# Side-chain swaps in a nanobody against a Cohnella nucleotidyltransferase domain-containing protein

The target was a nucleotidyltransferase domain-containing protein from Cohnella.

Target sequence: MGTQVDFLVERCKAFAVILFGSAVKGQLRVDSDVDIAFLAHGQMSAYDRFMEAQRLSDLLKRDADLIDFSETSTVMQAQIVTTGKLLYDSEPSNRQKAFMVALKSYALLNEERAEIVKAFEKGPGG

Starting nanobody: DVQLQASGGGSVQAGGSLRLSCVASQNLLSFQYVGWYRQVPGSQRERVALINKNKPVYAGSVEGRFTISRDNAKNSIYLQMNNLKPEDSAVYYCRAKTLDSYWGQGTQVTVSS

In silico complex, binder last:
Amino acid sequence: MGTQVDFLVERCKAFAVILFGSAVKGQLRVDSDVDIAFLAHGQMSAYDRFMEAQRLSDLLKRDADLIDFSETSTVMQAQIVTTGKLLYDSEPSNRQKAFMVALKSYALLNEERAEIVKAFEKGPGG
Amino acid sequence: DVQLQASGGGSVQAGGSLRLSCVASQNLLSFQYVGWYRQVPGSQRERVALINKNKPVYAGSVEGRFTISRDNAKNSIYLQMNNLKPEDSAVYYCRAKTLDSYWGQGTQVTVSS
């Protein structure tokens, strides 16, 4: 439904909206949380996001979380990109750039971890 | 799988204090955020307080009276509730968030006038 998209566009100035988490992986149960990530050009304070998540939860009549994509961890960004469902995209170039930056950052993180793991595996015991 | 065990609820007179505790089965730093919610029968669960690392956020109705904190060494999340009011009566749930949500079983808080 477009209700959550309309809410995010109007109140959070979102140019992209992604559904993720349990709602995407499995069937959304009546009592399941709704996890929504958005991209916007401005910044929203943690307090404002907290309050908007409550308003959205009231609207959907289920617990909803709002994640500002640019402010979450590299690991979370990669999970949203690879497993999420894109519900709205009014700026495909900006959205694609943000997704590519997230995936590049995740790849770099994995390369750094791989070097540490390789060094440990080649330790004196080896 | 993450398990959360909440405790510390009870009955108290208005103006009193309670401290809720929640013990997680794994390191708190592995979560996007942790927090406390509350629910009155017949109503939707509402957000009370969240903490991301050391940056807390509170609902307006509890700001200045409640304090969320965590002890990473004990994998524990706390909610210090001061100057309690009858409208604070609810079942309080702790929550830990990754891609999925994990909820504690809840602990009853009852504030009498």

Every structure and binding outcome described here came from prediction, and none from experiment.

1. The starting nanobody served as the reference, and the first candidate carried K97N in CDR3 (residues are numbered sequentially along each chain). K97 had formed a salt bridge with target D35 and lain against target D65. Predicted binding was weaker, and the candidate could not be placed reliably on the target. Asparagine is shorter than lysine and uncharged, so it probably made a poor partner for these aspartates.

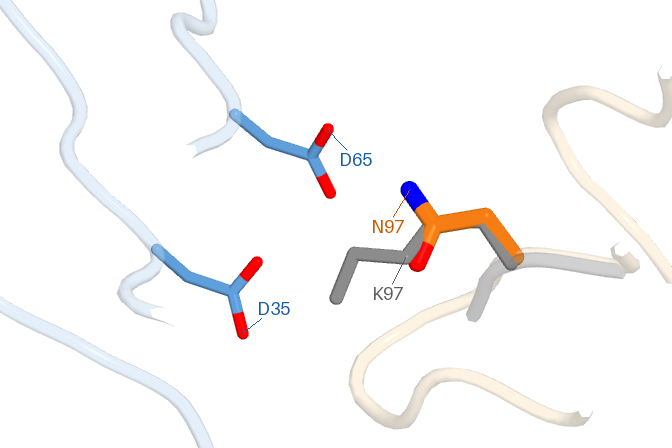
K97N is overlaid on the reference pose, with the old side chain in gray, the new one in orange and target D35 and D65 in blue. The close-ups each come from a single predicted structure, whose polar contacts are dashed; some don't hold up in repeat predictions, and the text doesn't count them.

2. K97H put an imidazole ring in place of the same lysine, the partner of target D35 and D65. The modelled interface deteriorated, leaving no trustworthy arrangement of the two proteins. Histidine is mostly neutral at physiological pH and lacks lysine's reach, which likely cost the salt bridge.

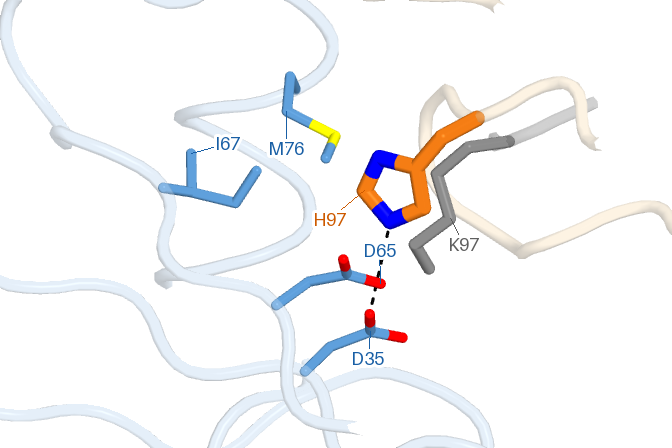
K97H is shown with target D35, D65, I67 and M76.

3. In CDR2, V57F enlarged a valine that had rested against A46, Y47 and F50 on a target helix. Predicted binding was about the same, and the valine was kept. The phenylalanine lay against target F50 and Q54 in a shifted pose. Binder Y33 now met target F50 and binder Y37 hydrogen-bonded to target D63, while binder Q32 let go of target T72 and binder R47 lost target F50 and the A64 backbone. These gains and losses may have cancelled out.

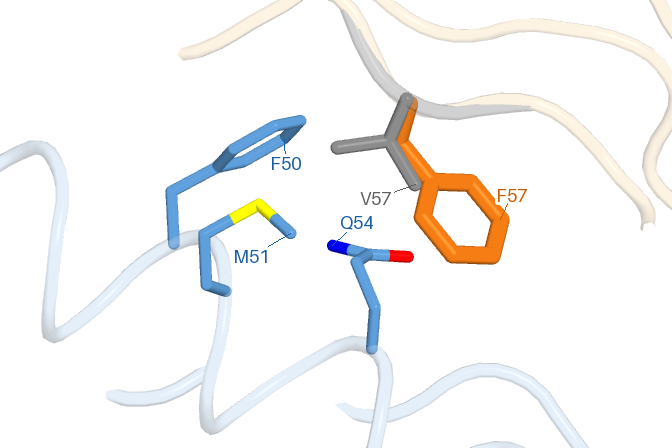
V57F appears beside target F50, M51 and Q54, with the reference overlaid on the new pose.

4. S101Y replaced a small CDR3 residue that had hydrogen-bonded to target D33. This candidate was a poorer predicted binder, with no dependable pose. Tyrosine keeps a hydroxyl but holds it much farther from the backbone, and its ring may have been too bulky for the space beside that aspartate.

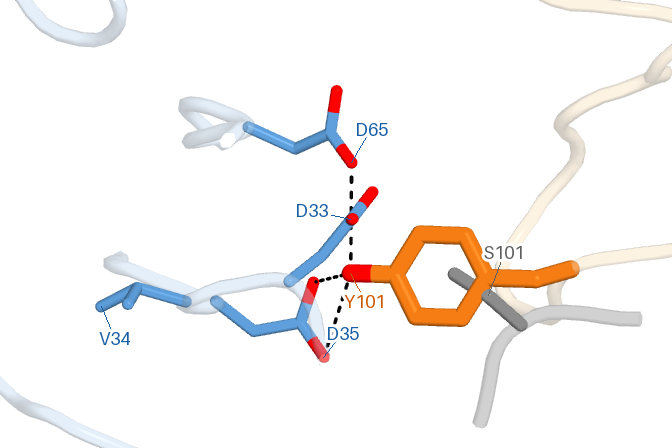
S101Y is shown with target D33, V34, D35 and D65.

5. K97V exchanged the lysine that bridged to target D35 for a short, branched hydrophobic residue. Binding was predicted to be weaker, and the nanobody's position became uncertain. Valine has neither a charge nor a side-chain hydrogen-bond donor, so it presumably offered nothing to the nearby carboxylates.

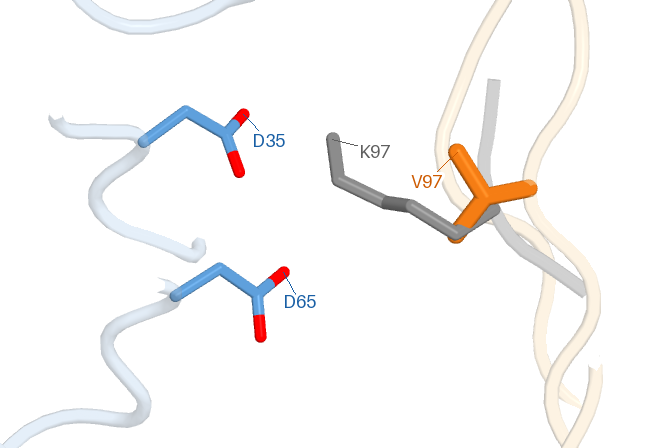
K97V is superimposed on the reference pose near target D35 and D65.

6. D100S removed the CDR3 carboxylate that had paired with target K25. There was little change in predicted binding, and the swap was not carried forward. This suggested that the salt bridge contributed little, but the candidate's pose was too uncertain to confirm that reading or to show what the serine touched.

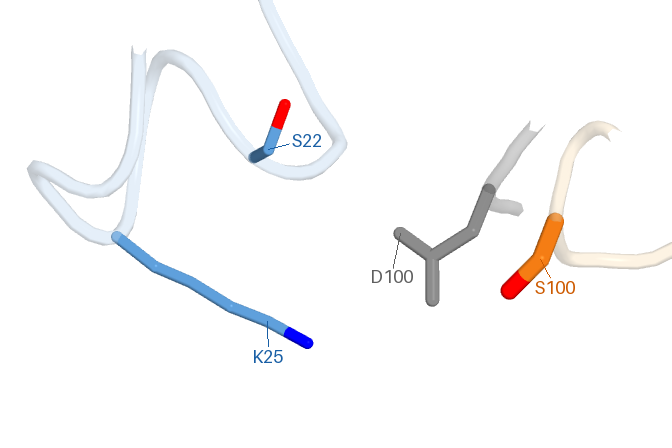
D100S is shown with target S22 and K25.

7. R95Y altered the CDR3 arginine that had made salt bridges with target D33, D63 and D65. The modelled interface deteriorated, and no convincing complex emerged. Arginine spreads its positive charge over a broad group that can engage several carboxylates together, something a neutral phenol was unlikely to reproduce.

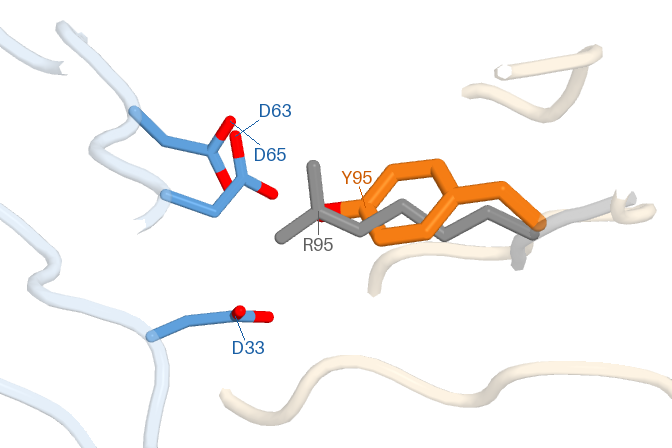
R95Y is overlaid on the reference pose among target D33, D63 and D65.

8. With K97Q, a fairly long, flexible polar residue took over from the lysine beside target D35 and D65. The result was a poorer predicted binder whose placement could not be trusted. Glutamine preserves more of lysine's shape than the earlier replacements did, which pointed to the missing positive charge as their shared problem.

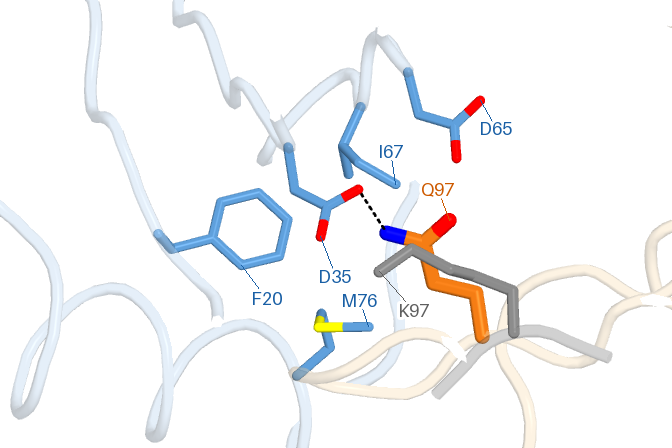
K97Q is shown with target F20, D35, D65, I67 and M76.

9. R95V put a small hydrophobic side chain where arginine had reached target D33, D63 and D65. Predicted binding weakened, and the model did not settle on a pose. Since a small residue had now fared badly alongside a large one, crowding seemed a less likely explanation than the loss of charge pairing.

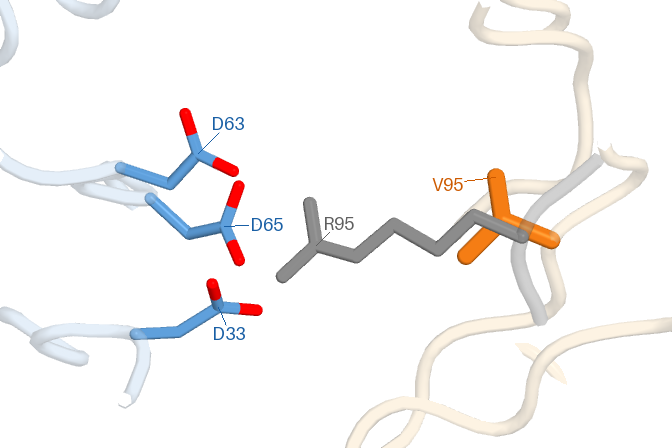
R95V is shown with target D33, D63 and D65.

10. T98V traded a hydroxyl for a methyl group on a CDR3 threonine that had only grazed target M76. The modelled interface was essentially as good as before, and the reference stood. Valine made no persistent contact with the target, so this side chain probably lay too far out to matter much.

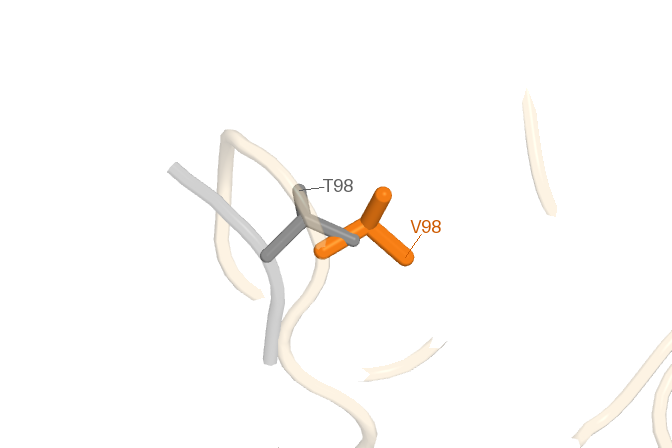
T98V is shown with the reference overlaid on the new pose and no target residue near enough to draw.

11. T98I placed a larger hydrophobic residue at that same position on the fringe of target M76. The candidate was a comparable predicted binder and was not adopted. Isoleucine found no lasting partner, although the pose moved as it had with V57F. Binder Y33 and Y37 picked up target F50 and D63, respectively, while binder Q32 lost target T72 and binder R47 lost target F50 and the A64 backbone. The nanobody seemed able to sit in either arrangement about equally well.

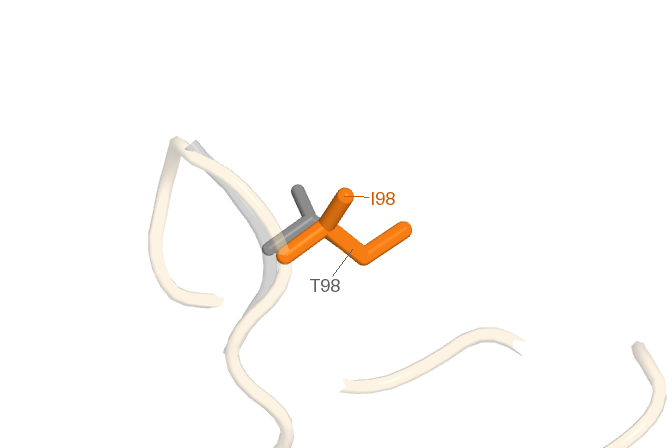
T98I is shown with the reference superimposed on the new pose and no target residue within drawing range.

12. R95W substituted an indole for the arginine that bridged target D33, D63 and D65. Predicted binding was weaker, with no reliable structure from which to read contacts. Tryptophan can donate a hydrogen bond, but it is rigid and neutral, and apparently could not stand in for a cation in this acidic patch.

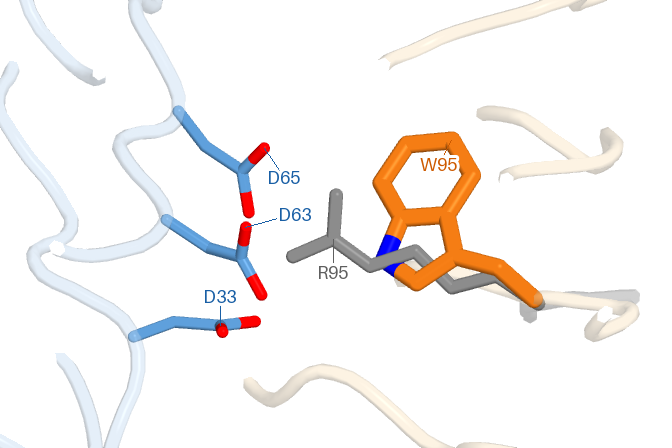
R95W is shown with target D33, D63 and D65.

13. L99E introduced a negative charge at a CDR3 leucine that had nestled against target F20, M76 and Q79. The modelled interface deteriorated, and the binding geometry was left in doubt. A carboxylate is costly to strip of water, and this largely nonpolar surface probably gave little in return.

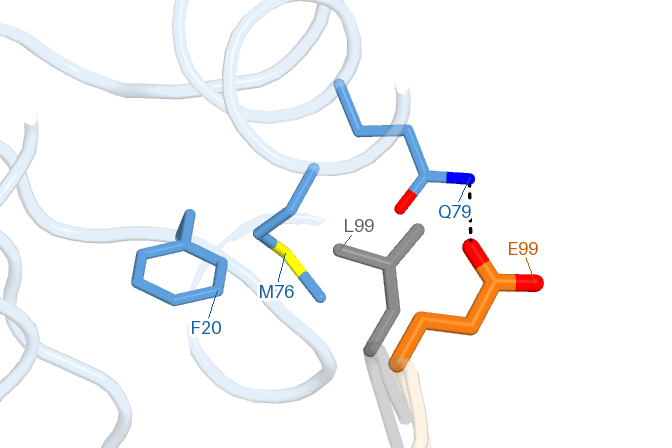
L99E is shown with target F20, M76 and Q79.

14. In CDR1, Q32E turned an amide that had hydrogen-bonded to target T72 into a carboxylate of nearly the same size. Predicted binding was far stronger, and this candidate became the reference. E32 hydrogen-bonded to target S73 and lay against target M76. Elsewhere, binder framework residue Q44 gained contact with target R62 and a hydrogen bond to target D63, and binder K97 added a salt bridge to target D65. A carboxylate is a good hydrogen-bond acceptor, but the large gain may have owed as much to these adjustments across the interface as to the local bond.

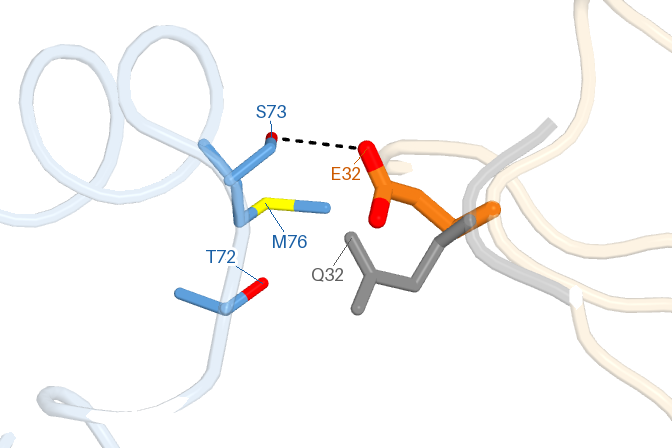
Q32E is shown with target T72, S73 and M76.

15. On the reference carrying E32, L50V shortened a CDR2 leucine that had leaned on target F50. This made a poorer predicted binder, so the leucine stayed. Valine touched target F50 and Q54, but the nanobody shifted. Binder E32 gained a salt bridge to target R49, and binder Y33 and Y37 met target F50 and D63. In exchange, binder Q44 lost target R62 and D63, and binder R45 lost its salt bridge to target D63. The longer leucine may have maintained the orientation that those framework contacts needed.

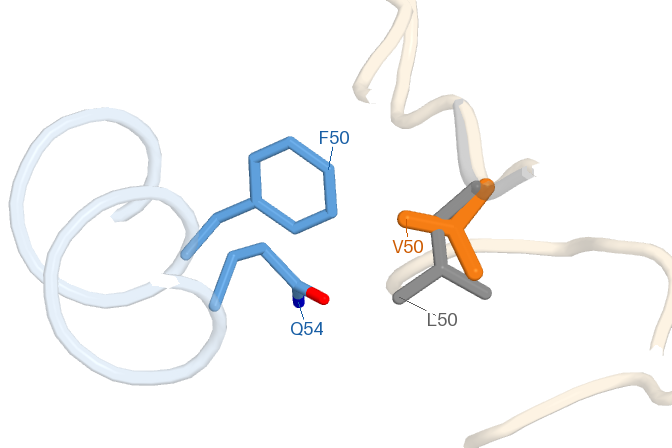
L50V appears beside target F50 and Q54, with the reference overlaid on the new pose.

16. R95I removed the arginine that, in the current reference, paired with target D33 and D65. The modelled interface deteriorated. Isoleucine made no consistent contact, and binder K97 and W103 no longer rested against target D65 and D63, respectively. Binder Q44 also exchanged its hydrogen bond to target D63 for one to the backbone of target S57. Losing the salt bridges appeared to loosen the neighboring contacts too.

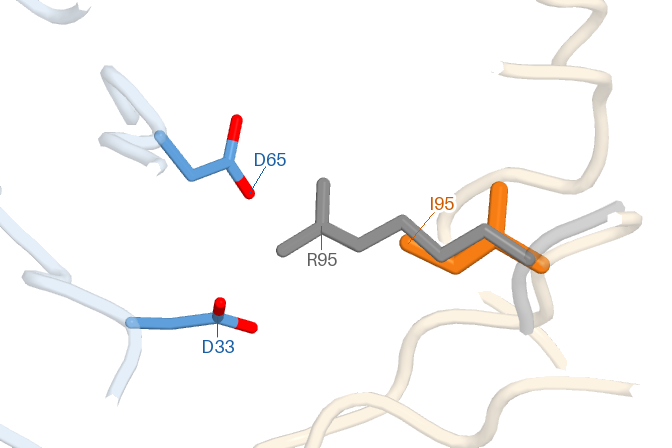
R95I is shown with target D33 and D65.

17. V57L lengthened the CDR2 valine that sat against target A46, Y47 and F50. The modelled interface improved, and the swap joined Q32E in the reference. Leucine touched the same residues, while binder A59 lost contact with target F50 and binder L99 with target M76. The contacts alone did not explain the gain. Leucine may simply have fitted the helix more snugly than valine, without the repositioning that came with phenylalanine.

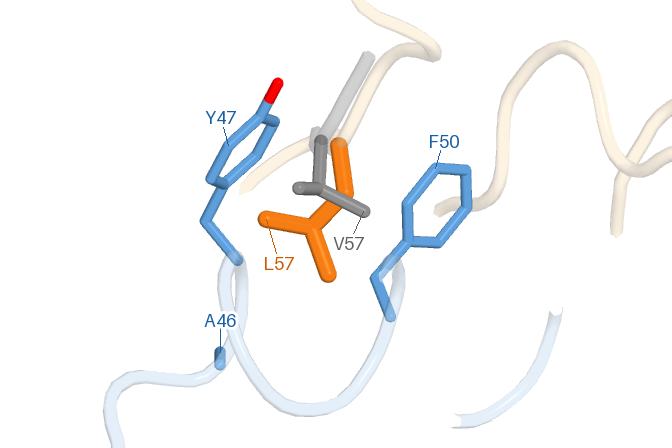
V57L is shown with target A46, Y47 and F50.

18. R95W was tried again, now alongside E32 and L57, replacing the arginine paired with target D33 and D65. Predicted binding was much weaker, and no credible pose was found. The gains in CDR1 and CDR2 had apparently not relieved the dependence on this arginine.

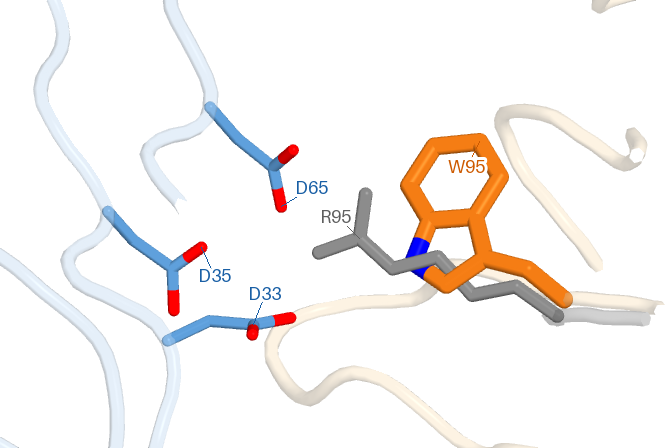
R95W is shown with target D33, D35 and D65.

19. N52E placed a carboxylate at a CDR2 position where asparagine had had no regular partner on the target. The candidate was a better predicted binder and became the reference. E52 formed a salt bridge with target R49, on the helix already engaged by binder L50 and L57. Binder K53 also gained a hydrogen bond to the backbone of target E71, and binder Q44 one to target S57. Glutamate's extra length and negative charge probably let an idle position reach a complementary residue.

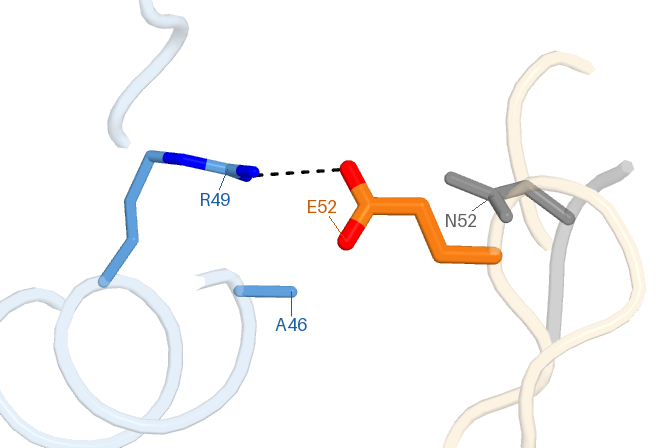
N52E is shown with target A46 and R49.

The best design combined Q32E, V57L and N52E. It was a far better predicted binder than the starting nanobody, and its interface was modelled with confidence.

Final nanobody: DVQLQASGGGSVQAGGSLRLSCVASQNLLSFEYVGWYRQVPGSQRERVALIEKNKPLYAGSVEGRFTISRDNAKNSIYLQMNNLKPEDSAVYYCRAKTLDSYWGQGTQVTVSS

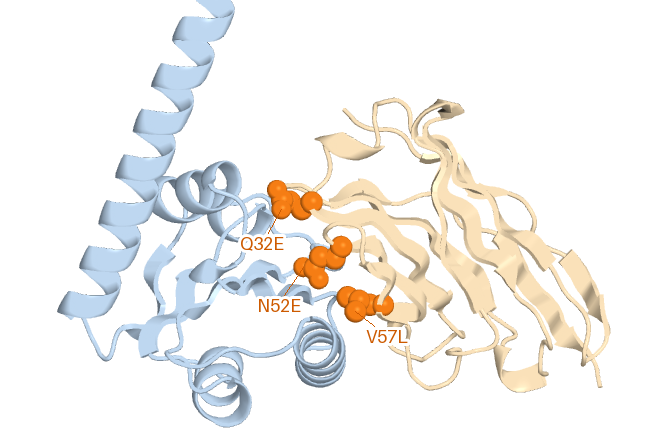
The whole final complex is shown with the target in pale blue, the binder in pale orange and the side chains that differ from the start as orange spheres.

Taken together, the predictions favored long, positively charged side chains facing the target's acidic patch, with binder R95 against target D33 and D65 and binder K97 against target D35. Every replacement tried at either position weakened predicted binding, although arginine and lysine were never exchanged for each other. Nearby, the small binder S101 suited target D33 better than tyrosine did. Negative charge was favored where it had a partner, with binder E32 hydrogen-bonding to target S73 and binder E52 pairing with target R49.

On the nonpolar surfaces, the predictions favored leucine, at binder positions 50 and 57 against the helix around target F50 and at position 99, which finished against target F20 and G21. Binder Y33 and framework residues Q44, R45, R47 and W103 also lined the interface, but no swap tested their importance. The swaps at binder positions 98 and 100, and phenylalanine at 57, made little difference. The changes to avoid, on these predictions, were neutralizing binder position 95 or 97, putting a bulky ring at 101, placing an acid at 99 and shortening the leucine at 50.